# Side-chain swaps in an antibody Fv against peptidyl-tRNA hydrolase

The target, an arthropod peptidyl-tRNA hydrolase: MSKETVKSAERIVQYILVRSDLFTKLKWPKGAVMAQACHASNAVLHMFRDDTHVKEYLSDVDNMTTVILGGESESALLELQTRLQGVIDHKLWIEQPEGIVTALATKPYPKSIVAPYFTPFKTLK

The starting Fv, numbered sequentially along each chain: VH: EVQLVESGGGLVQPGGSLRLSCAASGYSLSTGVINWVRQAPGKGLEWVGWINAGFGNKTYAADFKRRFTFSLDTSKSTAYLQMNSLRAEDTAVYYCAKVYLDESSGYELKTVWGQGTLVTVSS VL: DIQLTQSPSSLSASVGDRVTITCSASQDIDSNLNWYQQKPGKAPKVLIYFASSLASGVPSRFSGSGSGTDFTLTISSLQPEDFATYYCQQDDTDEWTFGQGTKVEIK

Computed backbone of the complex, before any changes:
Amino acid sequence: MSKETVKSAERIVQYILVRSDLFTKLKWPKGAVMAQACHASNAVLHMFRDDTHVKEYLSDVDNMTTVILGGESESALLELQTRLQGVIDHKLWIEQPEGIVTALATKPYPKSIVAPYFTPFKTLK
Amino acid sequence: EVQLVESGGGLVQPGGSLRLSCAASGYSLSTGVINWVRQAPGKGLEWVGWINAGFGNKTYAADFKRRFTFSLDTSKSTAYLQMNSLRAEDTAVYYCAKVYLDESSGYELKTVWGQGTLVTVSS
Amino acid sequence: DIQLTQSPSSLSASVGDRVTITCSASQDIDSNLNWYQQKPGKAPKVLIYFASSLASGVPSRFSGSGSGTDFTLTISSLQPEDFATYYCQQDDTDEWTFGQGTKVEIK
């Protein structure tokens, strides 16, 4: 019966911060930058696949909400990670073989819980 | 530390061709962005374009798109600027400038410039 | 295309003076504005990147400020080696744009 999946009264969203200087300063092709967001998202969804919010988020794959924003540097991502540690589950993506930080993805959460951490950032241009 | 040396400048007649080199040392030319910038005598700085050393994608300023071509030889850690159909107004010092992530500073963004090479287009 | 307008085009100053140079962008470029110093016969040298970050090895008397469309380079106490031409440069877009330059001369 249909009662086993109860949608949250609040929208469940995933936030991703991508290192925008890869595109704007280092001139990575758009596909290479987009791949960083995909890596971070796939990793965090797998790591937390048994979580109730992740299950809810993935229960309607045609209506997932993902917010992608730009951080201007590696330090912007690391500072965000520090603020999220112990409070918001997330994955910091480190691209190999270069070993550089490229993106951070949160586990999906109710918007009111996660969005405040991302107010300093703008949409990726 | 990254160092860049431009070479290949000299005297050339209008309509001629010249290939400039930008050789990197102390660091491999396998990552980062090489910008080309020129400065006519007594004038300001003019951007010519860039090439990404790792991915090979590139962009030219509109005025140079048809006459100038960027290329790379990563085995020699060298970027090239091929200039064709040269005109008197192309007389300038040509610089290369590399934008890269500096491992020693925790992958902070850095820009380094070469010392330039003079191109003179004159009859 | 983005245009950068520097002010003033030139100035005369004495050693020890506080010098301020402005750069105005024709559109919002966030903090994507760099400052360069160039002496005759030499390559440009980066002083400030991301509007306010001091480049490695640059003396602390240099500082940058601003965001959006209006930016300032300040030299708190001018030294003999600071007489040069200064350029602002934007890297917010695919293309680099330079200001027209500001020549700082000995009074």
């Amino acid at each position: 019966m249909s009662k086993e999946t109860v949608k949250s009264a609040e929208r469940i969203v995933q936030y991703i911060l991508v290192r925008s200087d890869l595109f704007t300063k280092l001139k990575w092709p758009k596909g290479a930058v987009m791949a960083q967001a995909c890596h971070a998202s796939n990793a965090v969804l797998h790591m937390f696949r048994d979580d109730t919010h992740v299950k809810e988020y993935l229960s309607d794959v045609d209506n997932m909400t993902t917010v992608i924003l730009g951080g201007e540097s590696e330090s912007a991502l690391l500072e965000l990670q520090t603020r999220l540690q112990g409070v918001i589950d997330h994955k910091l993506w480190i691209e190999q073989p270069e070993g550089i930080v490229t993106a951070l993805a949160t586990k999906p959460y109710p918007k009111s819980i996660v969005a405040p951490y991302f107010t300093p950032f703008k949409t990726l241009k | 530390e990254v160092q860049l040396v431009e070479s290949g400048g000299g005297l050339v007649q209008p309509g001629g061709s010249l290939r400039l080199s930008c050789a990197a040392s102390g660091y491999s030319l396998s990552t980062g962005v090489i910008n080309w910038v020129r400065q006519a005598p007594g004038k300001g700085l003019e951007w010519v374009g860039w090439i990404n050393a790792g991915f090979g994608n590139k962009t030219y300023a509109a005025d140079f798109k048809r006459r100038f071509t960027f290329s790379l030889d990563t085995s020699k850690s060298t970027a090239y600027l091929q200039m064709n159909s040269l005109r008197a107004e192309d007389t300038a010092v040509y610089y290369c400038a590399k934008v890269y992530l500096d491992e020693s500073s925790g992958y902070e963004l850095k820009t380094v410039w070469g010392q330039g090479t003079l191109v003179t287009v004159s009859s | 295309d983005i245009q950068l307008t520097q002010s003033p085009s030139s100035l005369s100053a004495s050693v020890g003076d506080r010098v301020t140079i402005t750069c105005s962008a024709s559109q919002d470029i966030d903090s994507n504005l760099n400052w360069y110093q160039q002496k005759p016969g030499k390559a440009p040298k980066v002083l400030i990147y991301f509007a306010s970050s001091l480049a490695s090895g640059v003396p602390s008397r240099f500082s940058g400020s601003g965001s959006g469309t209006d930016f300032t380079l300040t030299i708190s106490s001018l030294q003999p080696e600071d007489f040069a031409t200064y350029y602002c440069q934007q890297d917010d877009t695919d293309e680099w744009t330079f200001g027209q330059g500001t020549k700082v001369e000995i009074k």

All structures here were predicted, and the effect of each swap was computed from those predictions, not measured.

## Heavy-chain G54R

G54, in CDR-H2, had no side chain and made no lasting contact with the target. Swapping in arginine left predicted binding about where it was.

R54 did form salt bridges with the target's E95 and E98. Such exposed charge pairs may repay little more than the cost of shedding water and ordering a long side chain. The starting design remained the running best.

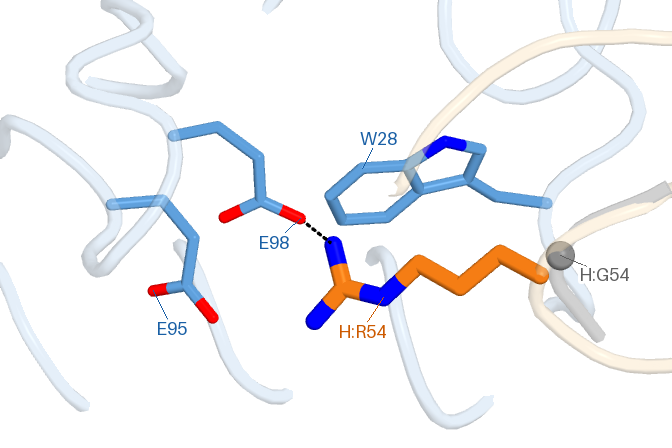
Heavy-chain G54R near target W28, E95 and E98, with the old residue in gray, the new one in orange and the target's residues in blue. These views use one predicted model apiece and draw its polar contacts as dashes; the text goes by what most predictions agree on, which may be fewer bonds.

## Heavy-chain L101Q

L101, in CDR-H3, rested against target R19, L26 and I100. With glutamine there, the modelled interaction got stronger.

Q101 stayed against I100 and hydrogen-bonded to target R19 and E74. An amide can both accept a hydrogen bond from arginine and donate one to glutamate, so it probably suited this partly polar site better than leucine. Elsewhere, heavy-chain T31 met target E98, while light-chain D91 lost a backbone hydrogen bond to target K25. This mutant became the running best.

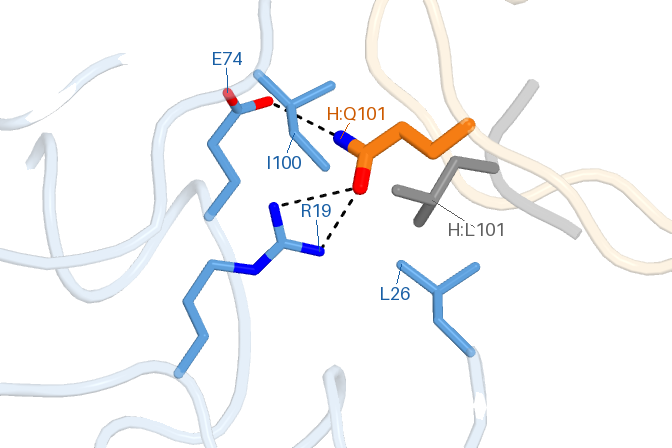
Heavy-chain L101Q with target R19, L26, E74 and I100.

## Heavy-chain T31N/N52D/F55Y/Q101I

In the running best, T31 touched target E98, N52 hydrogen-bonded to the backbone of target L26 and K27, and F55 lay against target W28, P29 and A32. Q101 linked target R19 and E74. Replacing all four was computed to be highly unfavorable.

The model could not place this mutant reliably, so there were no new contacts to read. Isoleucine cannot make glutamine's side-chain hydrogen bonds, and aspartate lacks asparagine's donor group, but no single swap could be blamed. None was kept.

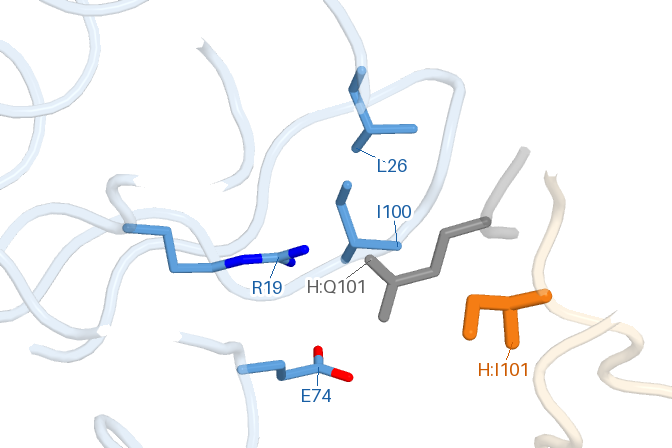
Heavy-chain Q101I, with the mutant laid onto the earlier design's pose, beside target R19, L26, E74 and I100.

## Heavy-chain F55L

The ring of F55 covered target W28, P29 and A32. On its own, the swap to leucine was predicted to impair binding.

L55 reached only P29. It was still hydrophobic, but apparently lacked the size and flat face needed to span the patch. Phenylalanine stayed.

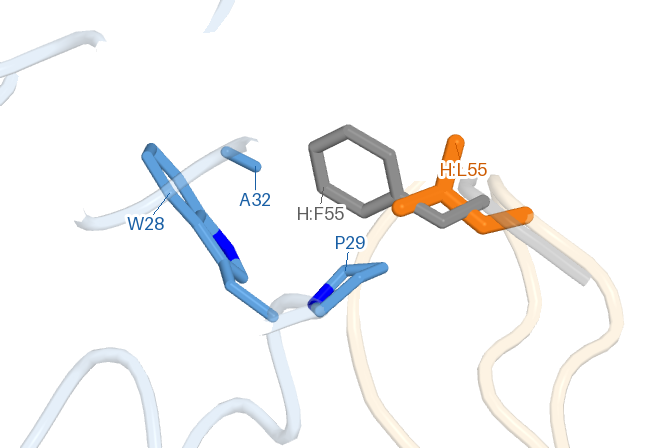
Heavy-chain F55L with target W28, P29 and A32.

## Heavy-chain T31I/L109E and light-chain D30Y/F50R

Heavy-chain T31 contacted target E98, and heavy-chain L109 sat against target K25 and L26. On the light chain, D30 formed a salt bridge with target K125 and F50 leaned on target E72. The predicted effect of the four swaps was negative.

I31 still touched E98, but E109 put a negative charge near target D21. Y30 contacted K125 without the salt bridge, and R50 only grazed target K25, E72 and S73. Charge repulsion and the lost interactions plausibly outweighed small contact gains by heavy-chain Q101 and D102, though the causes could not be separated. The running best was unchanged.

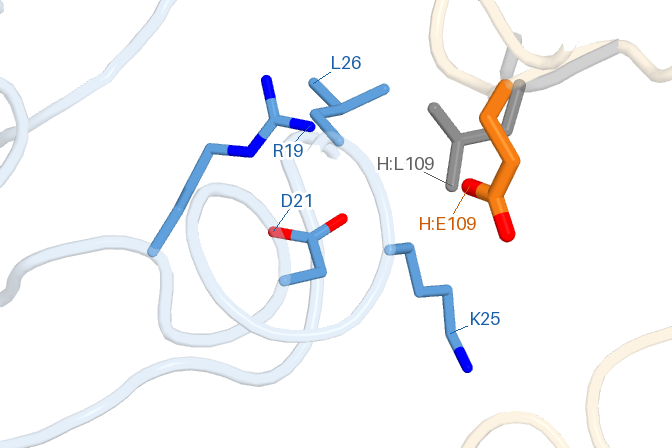
Heavy-chain L109E with target R19, D21, K25 and L26.

## Heavy-chain N52K/F55L/D102P and light-chain D94F

Heavy-chain N52 held the target backbone at L26 and K27, F55 covered the target's W28 patch, and D102 brushed target E98 and I100. Light-chain D94 made a backbone hydrogen bond to target K27. This mutant was expected to reduce affinity sharply.

K52 lay against K27 without the hydrogen bonds, and neither L55 nor P102 kept a stable contact. Heavy-chain N57 also let go of target K27 and P29, suggesting that much of CDR-H2's grip had failed. F94 kept the backbone bond and reached target F23, and light-chain D28 and D30 paired with target K122, but these gains did not compensate. The set was dropped.

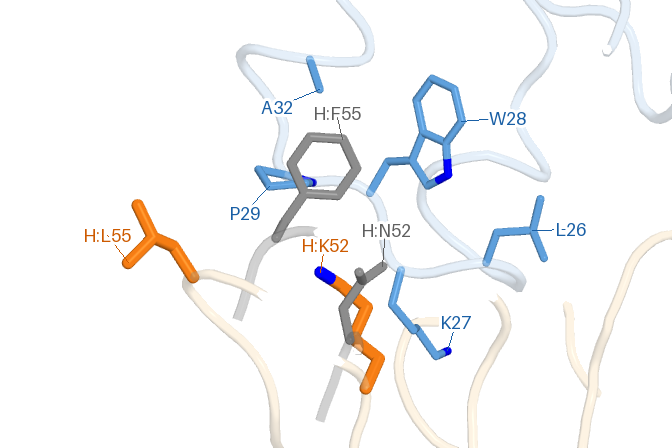
Heavy-chain N52K/F55L with target L26, K27, W28, P29 and A32.

## Heavy-chain E103D

E103, in CDR-H3, made only glancing contact with target E98. Shortening it to aspartate had essentially no predicted effect.

D103 carried the same charge and made the same marginal contact, so there was probably little to gain or lose. The swap was not kept.

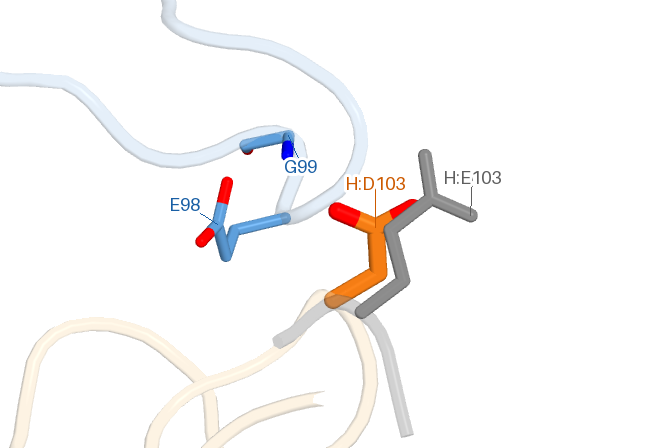
Heavy-chain E103D with target E98 and G99.

## Heavy-chain G54R on the L101Q background

G54 still had no persistent target contact in the running best, which now carried Q101. Here the arginine swap was predicted to improve binding.

R54 again formed salt bridges with target E95 and E98, but it also hydrogen-bonded to the backbone of target Q96 and nestled against P97 and E98. Heavy-chain D102 settled against E98 too. Q101, which touched I100 in the same target loop, may have helped seat the antibody so that arginine could engage more fully. A swap that is neutral in one background can be worth retesting in another. G54R/L101Q became the running best.

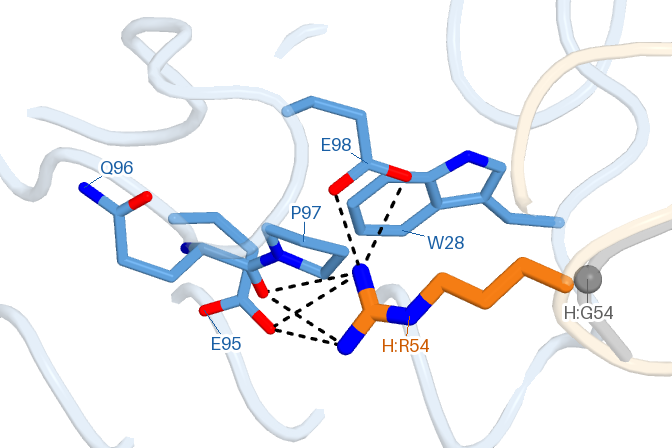
Heavy-chain G54R with target W28, E95, Q96, P97 and E98.

## Light-chain S53R

S53, in CDR-L2, had no regular partner on the target. With arginine in its place, the modelled interaction was about as strong as before.

R53 formed a salt bridge with target E72. As in the first G54R mutant, an added charge pair was not enough, perhaps because water competed well for it. Serine was retained.

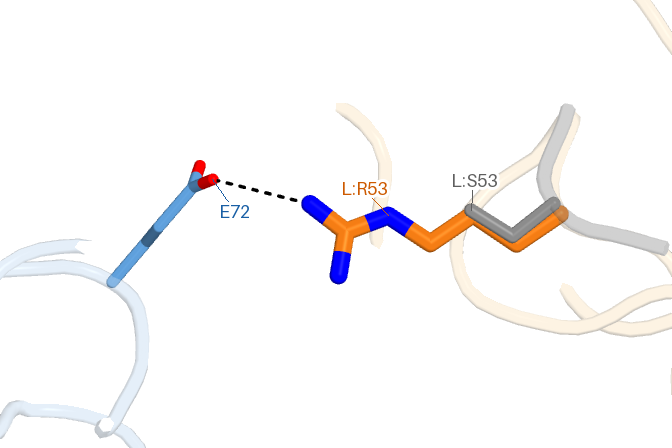
Light-chain S53R with target E72.

## Light-chain W96I

W96, in CDR-L3, made no sustained contact with the target. The swap to isoleucine was computed to be roughly neutral.

I96 touched target K27, and light-chain N32, Y49 and F50 gained contacts with target T24, K25 and D21, respectively. However, N32 lost its hydrogen bond to K25, and heavy-chain L109 slipped off target L26. The gains and losses seem to have cancelled, and the running best stood.

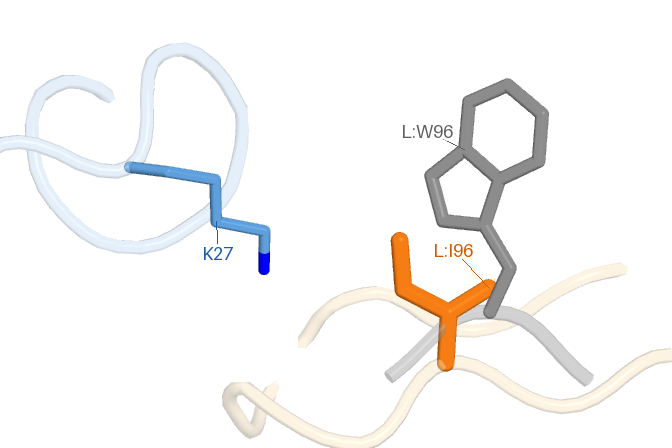
Light-chain W96I with target K27.

## Heavy-chain V33E

V33, in CDR-H1, sat against target L26 and K27. The predicted effect of glutamate was negative.

E33 touched the same residues but formed no salt bridge with the lysine, and light-chain T93 lost its backbone hydrogen bond to K27. The site probably presented mostly leucine and the hydrocarbon stem of lysine, a poor setting for an unpaired charge. Valine stayed.

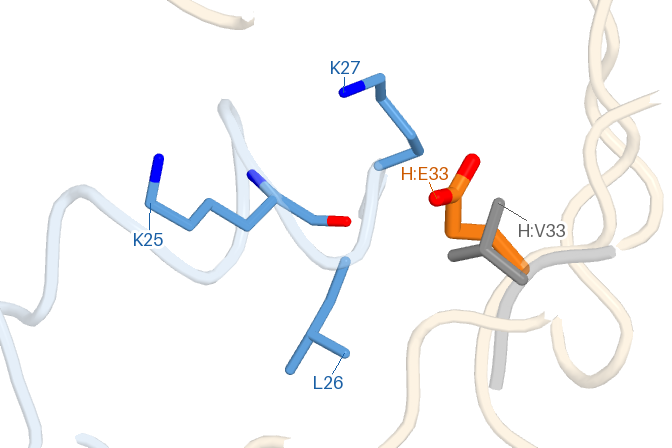
Heavy-chain V33E with target K25, L26 and K27.

## Heavy-chain R54Q

R54 engaged the target from E95 through E98, using salt bridges, a backbone hydrogen bond and close packing. The modelled interaction got weaker with glutamine.

Q54 managed only a hydrogen bond to E98. Being shorter and neutral, it presumably lacked the reach and charge to hold this acidic stretch. Arginine was kept.

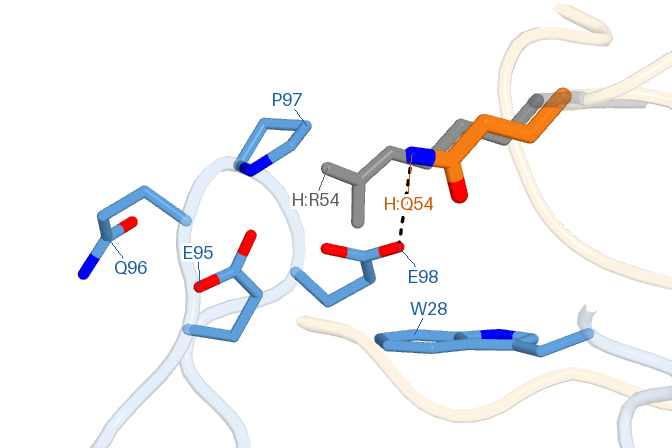
Heavy-chain R54Q with target W28, E95, Q96, P97 and E98.

## Heavy-chain Y107V

Y107, in CDR-H3, rested on target G99. Valine made little difference to predicted affinity.

V107 only skimmed target E74, S75 and L78, while heavy-chain E103 took over the G99 contact and formed a backbone-to-backbone hydrogen bond with target E98. That rearrangement may have made up for the missing ring. The swap was not carried forward.

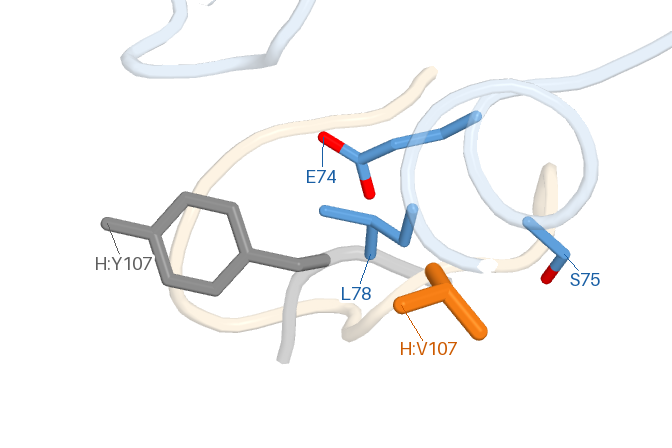
Heavy-chain Y107V, with the old binder laid onto the new pose, beside target E74, S75 and L78.

## Heavy-chain N52Y

N52 hydrogen-bonded to the target backbone at L26 and K27. Tyrosine was predicted to impair binding severely.

No dependable model of the complex emerged. A bulky ring likely could neither fit this close to the backbone nor reproduce the amide's bonds. The mutants containing N52D and N52K had also fared very poorly, but this one isolated the position. Asparagine remained.

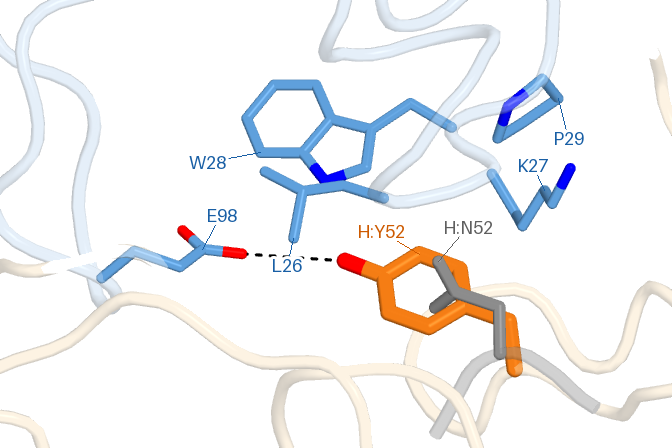
Heavy-chain N52Y with target L26, K27, W28, P29 and E98.

## Heavy-chain A53L/E103S and light-chain D92Y/W96I

Neither heavy-chain A53 nor light-chain W96 had a lasting target contact. Heavy-chain E103 brushed target E98, and light-chain D92 now only grazed target T24. Together, the swaps were expected to enhance affinity.

L53 stayed clear of the target, while S103, Y92 and I96 made faint contact with target E98, T24 and K27, respectively. Light-chain Y49 gained contact with target K25, and F50 with target D21 and S73. Heavy-chain L109 lost target L26, and light-chain N32 lost its hydrogen bond to K25.

Much of this shift had appeared with W96I alone, which was neutral, so the contacts did not explain the gain and no one swap earned the credit. All four entered the running best.

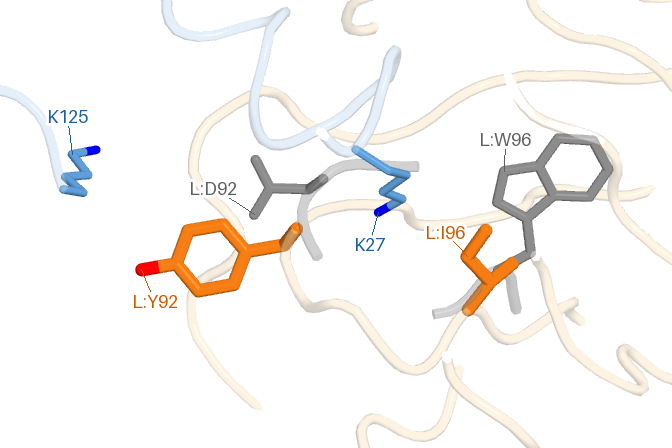
Light-chain D92Y/W96I with target K27 and K125.

## Heavy-chain F55V/V99W and light-chain D30N/S53P

Heavy-chain F55 covered target W28, P29 and A32, and heavy-chain V99 touched target K25. Light-chain D30 paired with target K125, while light-chain S53 lightly brushed target E72. The combination was computed to be strongly unfavorable.

V55 retained only P29, W99 still contacted just K25, and N30 and P53 lost touch with the target. Heavy-chain R54 also moved toward target W28, giving up its packing against E95 and P97. Losing the ring at 55 probably contributed, given the F55L result, as may the lost salt bridge. These swaps were discarded.

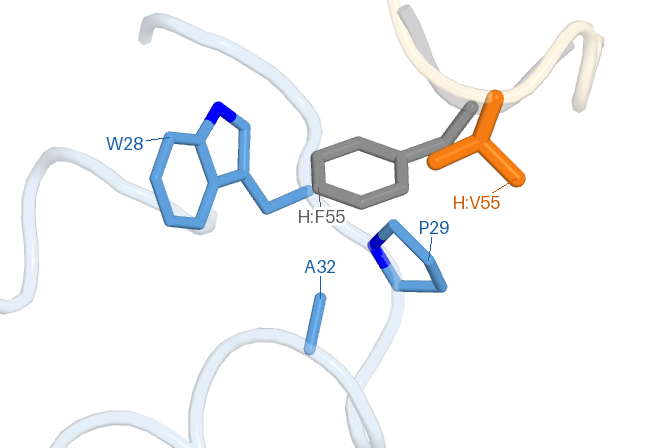
Heavy-chain F55V with target W28, P29 and A32.

## What this target wants from a binder

The best design overall carried heavy-chain A53L/G54R/L101Q/E103S and light-chain D92Y/W96I. Its interface was modelled with confidence, and it was predicted to bind far better than the starting Fv.

Its sequence: VH: EVQLVESGGGLVQPGGSLRLSCAASGYSLSTGVINWVRQAPGKGLEWVGWINLRFGNKTYAADFKRRFTFSLDTSKSTAYLQMNSLRAEDTAVYYCAKVYQDSSSGYELKTVWGQGTLVTVSS VL: DIQLTQSPSSLSASVGDRVTITCSASQDIDSNLNWYQQKPGKAPKVLIYFASSLASGVPSRFSGSGSGTDFTLTISSLQPEDFATYYCQQDYTDEITFGQGTKVEIK

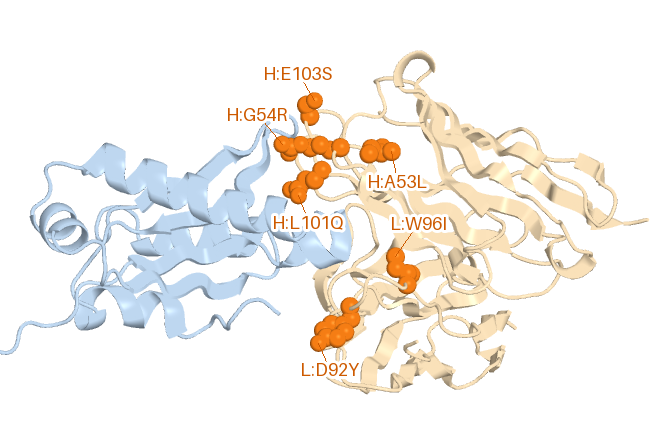
The final complex, with the target in pale blue, the binder in pale orange and the side chains that differ from the start as orange spheres.

The predictions favor a firm hold on the target's K25 to P29 stretch. On the heavy chain, that means asparagine at 52 for backbone hydrogen bonding, phenylalanine at 55 across target W28, P29 and A32, and a small hydrophobic residue at 33 against target L26 and K27. They also favor glutamine at heavy-chain 101, between target R19 and E74, and, with it in place, arginine at 54 along target E95 to E98.

In the final model, heavy-chain W50 and N57 and light-chain T93 also held target K27. Light-chain F50 lay against target D21, K25, E72 and S73, while light-chain D91 and D30 paired with target K25 and K125, respectively. None of these was tested alone. Heavy-chain 103 and 107 and light-chain 53 and 96 tolerated the single swaps tried.

On the heavy chain, the predictions argue against bulk at 52, smaller side chains at 55, glutamate at 33 and trading R54 for glutamine. Less certainly, they disfavor an acid at heavy-chain 109, near target D21. An extra salt bridge alone brought no predicted gain, whereas the favorable single swaps combined hydrogen bonding with close packing.